# Designing a minibinder against ribosomal protein uS5

An exposed stretch of β-strand poses a mixed chemical problem. Its backbone groups can make hydrogen bonds, while its side chains range from greasy to charged, and a binder covering it displaces water from all of them. The site here paired such a strand with a nearby helix on small ribosomal subunit protein uS5 from the Parcubacteria group.

Target sequence: MRRSRNPRQRKRQERSNTGGENLEQRVIQIDRVARVMRGGKRMSFRACVVVGNRQGKIGMGVKKGADVASAVQKASEQAKKYLQDIKLTPEGTIPHRVEQKYTAARILLKPAPEGSGIIAGGAMRPVLELAGIKNVIGKMLGSRNKINNVRATLEGLQQLKEPKIRNSKKDTSSQVKV

Starting minibinder, 67 residues: QRRRIRLSDFTKEQAKALLQAWEQGSEEGLLEIARRAGISDEVVRFKGDQYDAFNEVLVEFIDRELQ

The binder's helix 4 lay along the target's strand around R26 to R32, while its helix 1 reached the target's F45 and V68. All structures here were computed, and every effect on binding is a prediction drawn from them. Each design changed one residue of the incumbent, the best design up to that point.

## 1. E to L at position 23

With E to L applied at position 23, predicted binding fell sharply. In the incumbent, this helix 1 glutamate rested against the target's F45 and V68 and hydrogen-bonded to the V68 backbone. Leucine is shorter and has no polar tip to make that bond, which may explain why no reliable binding arrangement emerged.

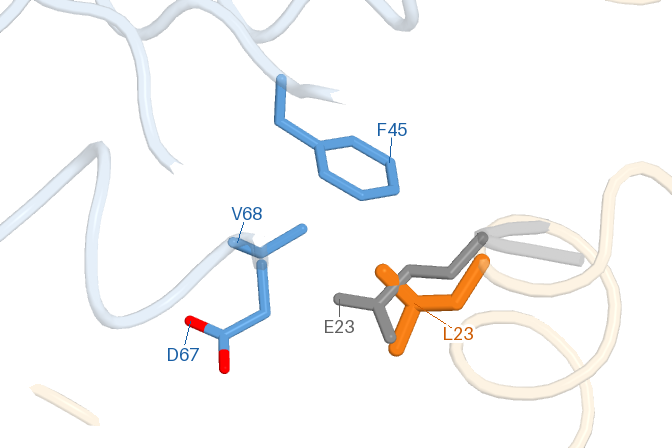
E to L at position 23 beside the target's F45, D67 and V68, with the old side chain in gray, the new one in orange and target residues in blue. Each close-up shows one of several predicted models, with close polar atoms joined by dashes; a bond that most other predictions lack is treated as absent in the text.

## 2. L to K at position 19

At first look, L to K at position 19 seemed to hurt predicted binding. The helix 1 leucine sat against the target's V68, and lysine kept that contact. A flexible, charged chain is probably a poorer partner for valine than a compact hydrocarbon.

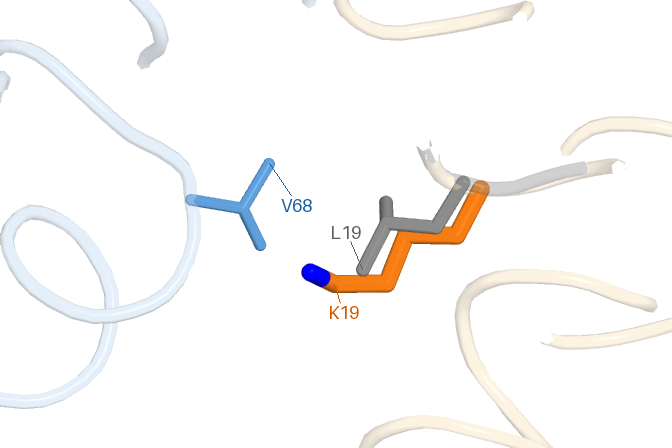
L to K at position 19, next to the target's V68.

## 3. L to G at position 19

Against the incumbent, L to G at position 19 was predicted to bind far more weakly, and its placement on the target became uncertain. Glycine left no side chain to meet the target's V68. Its flexible backbone may also have loosened helix 1.

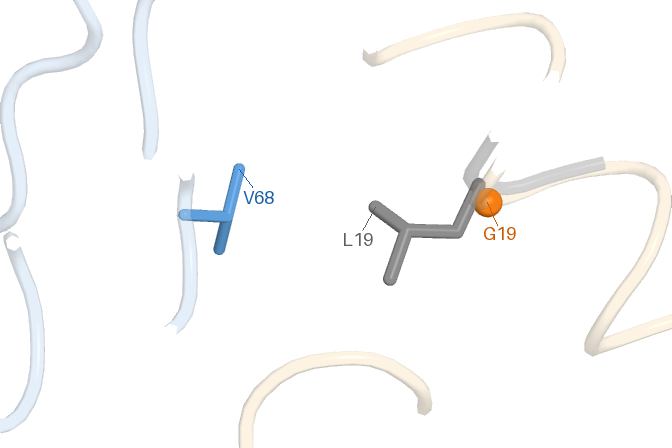
L to G at position 19, overlaid on the incumbent's pose near the target's V68.

## 4. W to E at position 22

The replacement modeled here was W to E at position 22, and it appeared to impair binding severely. From helix 1, the tryptophan spanned the target's I30, D31, R32, F45 and V68. Glutamate gave no dependable complex, presumably because a small, charged group could not cover this broad, largely nonpolar patch.

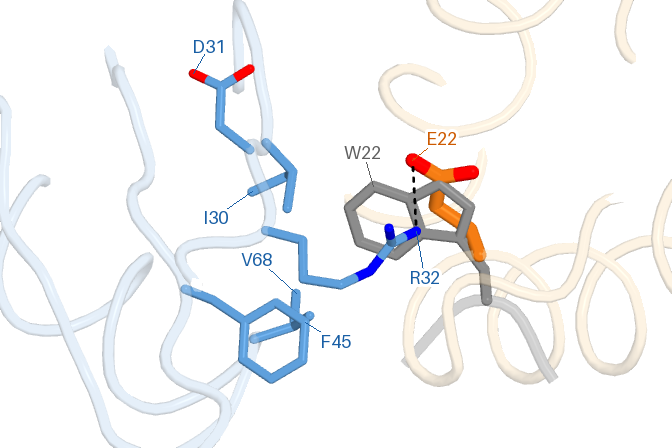
W to E at position 22 among the target's I30, D31, R32, F45 and V68.

## 5. E to N at position 23

Judged against the incumbent, E to N at position 23 greatly diminished predicted binding, leaving no well-defined complex. Asparagine can form hydrogen bonds, but it is a carbon shorter than glutamate and uncharged. It may have been unable both to lie against the target's F45 and to reach the V68 backbone.

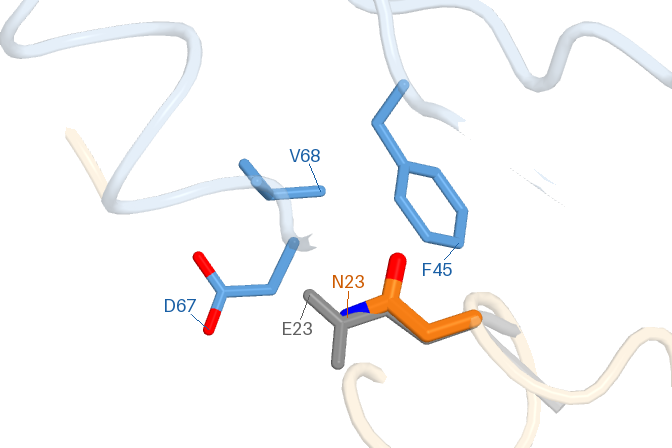
E to N at position 23, superimposed on the incumbent's pose with the target's F45, D67 and V68.

## 6. V to T at position 59

With V to T applied at position 59, binding was expected to stay about the same. The helix 4 valine touched the target's V27, Q29 and I30. Threonine, nearly identical in shape, stayed against V27 and Q29 and traded packing on I30 for a hydrogen bond to its backbone, while the binder's L19 lost contact with the target's V68. The gain and losses may have canceled out, and valine was retained.

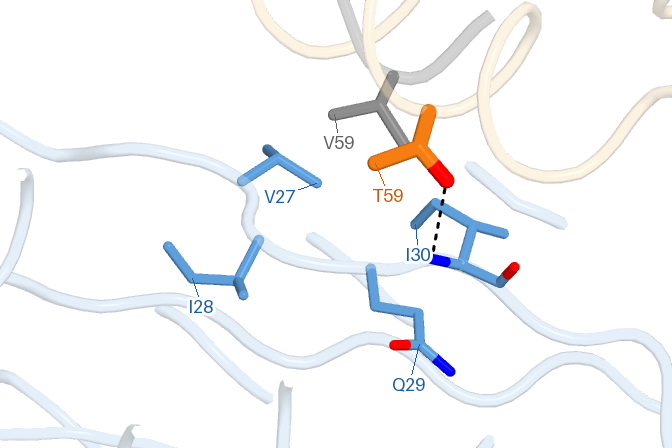
V to T at position 59 along the target's V27, I28, Q29 and I30.

## 7. L to A at position 58

A quick look at L to A at position 58 showed a steep drop in predicted binding, with no trustworthy pose. This helix 4 leucine only grazed the target's I30, so its contacts hardly explained the result. It may have supported the binder's own fold.

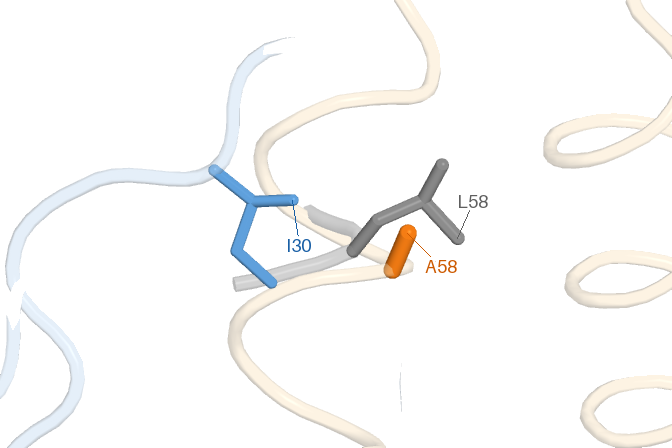
L to A at position 58, near the target's I30.

## 8. V to L at position 59

Compared with the incumbent, V to L at position 59 gave weaker computed binding. Leucine kept the target's V27 and I30 but lost Q29. Elsewhere, the binder's W22 left the target's D31, and both N55's hydrogen bond and I62's packing with the target's I30 disappeared. Since threonine had been tolerated, the extra bulk probably pushed the helix out of its close fit.

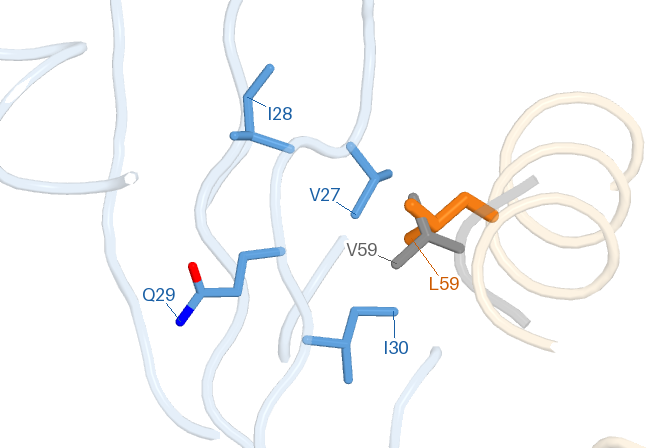
V to L at position 59 facing the target's V27, I28, Q29 and I30.

## 9. D to V at position 63

Modeling D to V at position 63 suggested a major loss of binding. The helix 4 aspartate lay against the target's R26 and hydrogen-bonded to the V27 backbone. Valine offers neither a hydrogen-bond acceptor nor a charge to complement arginine, a likely reason the binder found no convincing position.

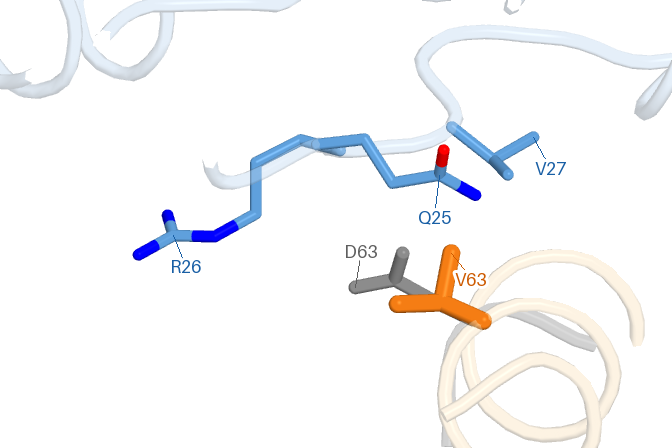
D to V at position 63, laid onto the incumbent's pose by the target's Q25, R26 and V27.

## 10. W to L at position 22

Relative to the incumbent, W to L at position 22 brought much poorer predicted binding and no credible pose. Leucine preserved hydrophobicity but fared badly, as glutamate had. Bridging the target's I30 to R32 stretch with F45 and V68 apparently took something as large and flat as the indole ring.

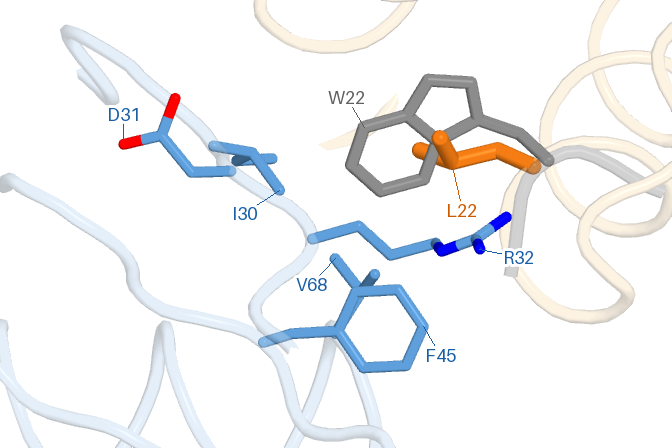
W to L at position 22, surrounded by the target's I30, D31, R32, F45 and V68.

## 11. N to V at position 55

With N to V in place at position 55, modeled binding was reduced. The helix 4 asparagine had hydrogen-bonded to the backbone of the target's I30. Valine merely brushed that residue, and the binder's I62 lost its contact there too. A faint nonpolar touch seemed a poor exchange for satisfying a backbone group.

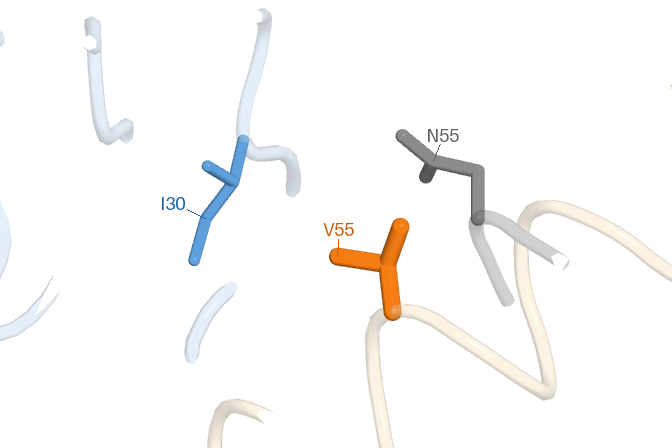
N to V at position 55, beside the target's I30.

## 12. D to R at position 63

On first reading, D to R at position 63 looked very damaging to predicted binding, and the complex could not be placed reliably. Arginine cannot take over aspartate's role as an acceptor for the target's V27 backbone, and it would bring positive charge toward R26. Loss of the carboxylate, shared with the valine replacement, was the simplest explanation.

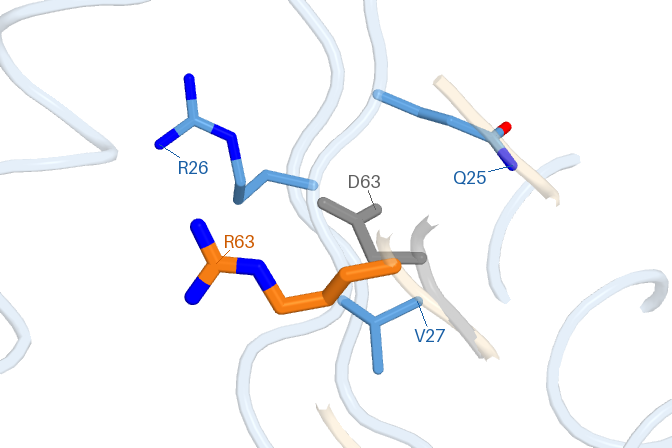
D to R at position 63 with the target's Q25, R26 and V27.

## 13. L to F at position 19

Set beside the incumbent, L to F at position 19 was weaker in the prediction. Phenylalanine still met the target's V68, and the binder's V59 even gained contact with the target's I28, so the contacts did not explain the decline. Taken with lysine and glycine, the result suggested that leucine's size and shape mattered along with its hydrophobicity.

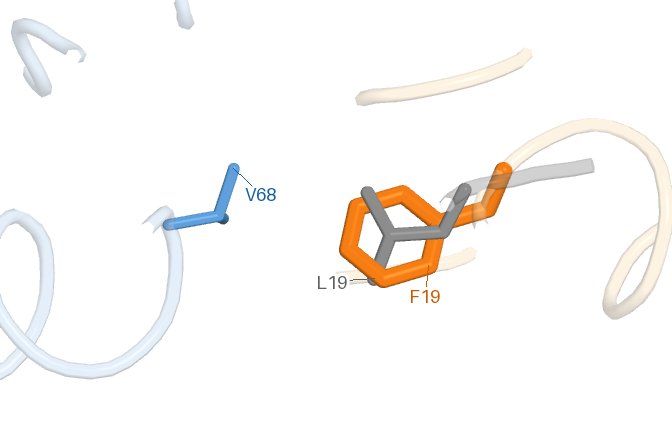
L to F at position 19, against the target's V68.

## 14. E to A at position 23

This model carried E to A at position 23, which appeared to weaken binding drastically. No clear pose remained. A methyl group cannot hydrogen-bond to the target's V68 backbone and probably fell short of F45, so alanine's good fit to helices was apparently no compensation.

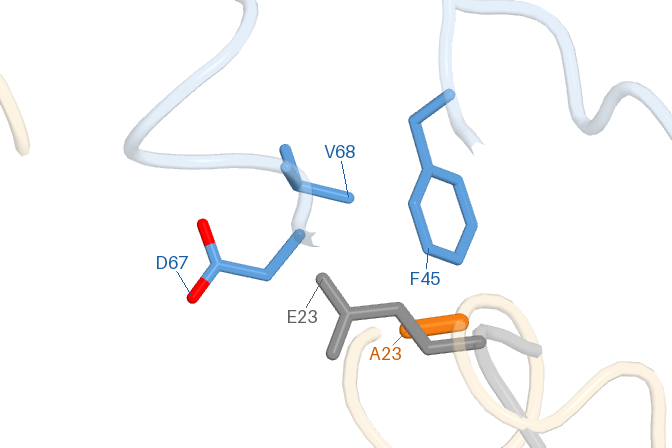
E to A at position 23 near the target's F45, D67 and V68.

## 15. E to M at position 23

Judged against the incumbent, E to M at position 23 lowered predicted binding. Methionine touched the target's F45, V68 and now D67, but the backbone hydrogen bond vanished, and the binder's L19 and W22 both came away from V68. The penalty was milder than with leucine, asparagine or alanine. A long, unbranched chain seemed to preserve some packing, while glutamate also supplied the polar anchor.

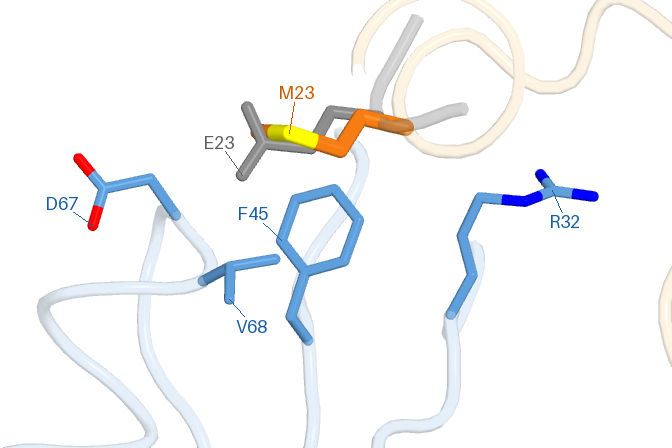
E to M at position 23 with the target's R32, F45, D67 and V68.

## 16. Y to F at position 51

With Y to F applied at position 51, predicted binding was enhanced, and this design became the incumbent. Both rings packed from helix 4 against the target's R32, so the contacts did not reveal the cause. Aromatic faces suit arginine, and removing a hydroxyl with no evident partner on the target may have made it easier to shed water.

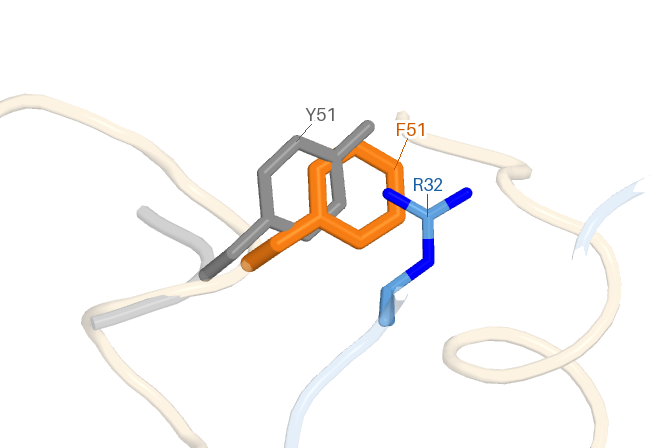
Y to F at position 51, alongside the target's R32.

## 17. I to V at position 62

Tried on the F51 incumbent, I to V at position 62 seemed to help modeled binding and was carried forward. The helix 4 isoleucine had touched the target's I30 and V68, whereas valine kept only V68. The lost contact did not account for a gain, though trimming one carbon may have let the helix sit more comfortably.

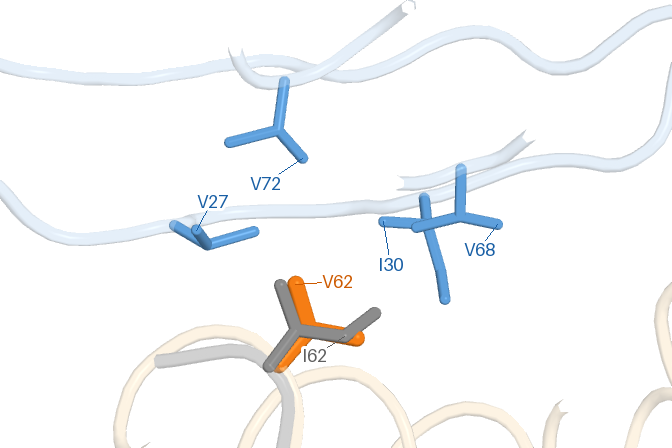
I to V at position 62 amid the target's V27, I30, V68 and V72.

## 18. L to N at position 66

Against the incumbent carrying F51 and V62, L to N at position 66 gave stronger predicted binding and was kept. At the end of helix 4, asparagine met the target's V72 just as leucine had, and the binder's V62 gained contact with the target's V27. A polar residue may have suited this peripheral spot while allowing its neighbor to settle closer.

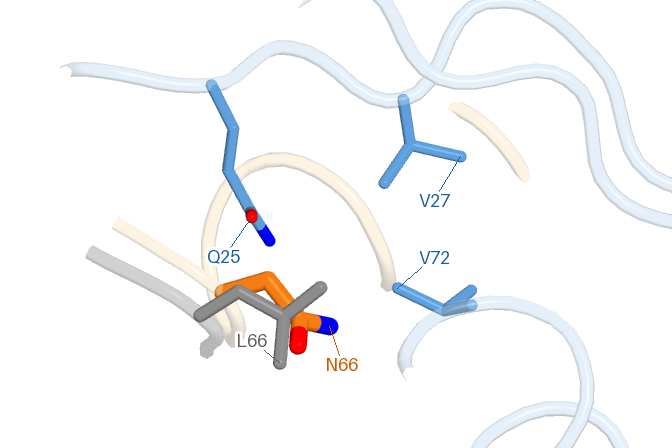
L to N at position 66 near the target's Q25, V27 and V72.

## What this target wants from a binder

The best design combined Y to F at position 51, I to V at position 62 and L to N at position 66.

Final sequence: QRRRIRLSDFTKEQAKALLQAWEQGSEEGLLEIARRAGISDEVVRFKGDQFDAFNEVLVEFVDRENQ

It was predicted to bind far better than the starting design, with a confidently modeled interface. That model also showed a backbone hydrogen bond between the binder's W22 and the target's R32, and a salt bridge from the binder's D63 to the target's R26. Neither could be credited to a single replacement.

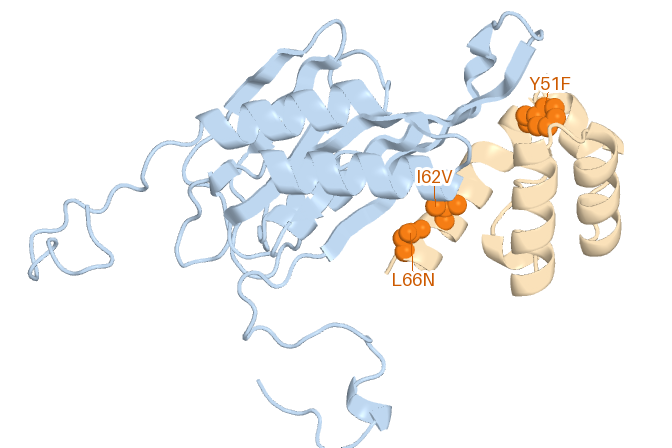
The final complex, with the target in pale blue, the binder in pale orange and the side chains that differ from the start as orange spheres.

The predictions favored a nonpolar center held by polar anchors. The binder's W22 supplied a broad ring across the target's I30, F45 and V68, with a medium-sized aliphatic L19 also on V68. The binder's E23, N55 and D63 bonded to the target's backbone at V68, I30 and V27, respectively, and every replacement tried at these anchors lowered predicted binding.

Along helix 4, the models preferred compact side chains: valine or threonine at 59, valine at 62 and asparagine at 66, with phenylalanine at 51 facing the target's R32. They argued against shrinking the binder's W22 or L58, enlarging V59, placing glycine, lysine or phenylalanine at 19, or trading a backbone hydrogen bond for a greasier side chain.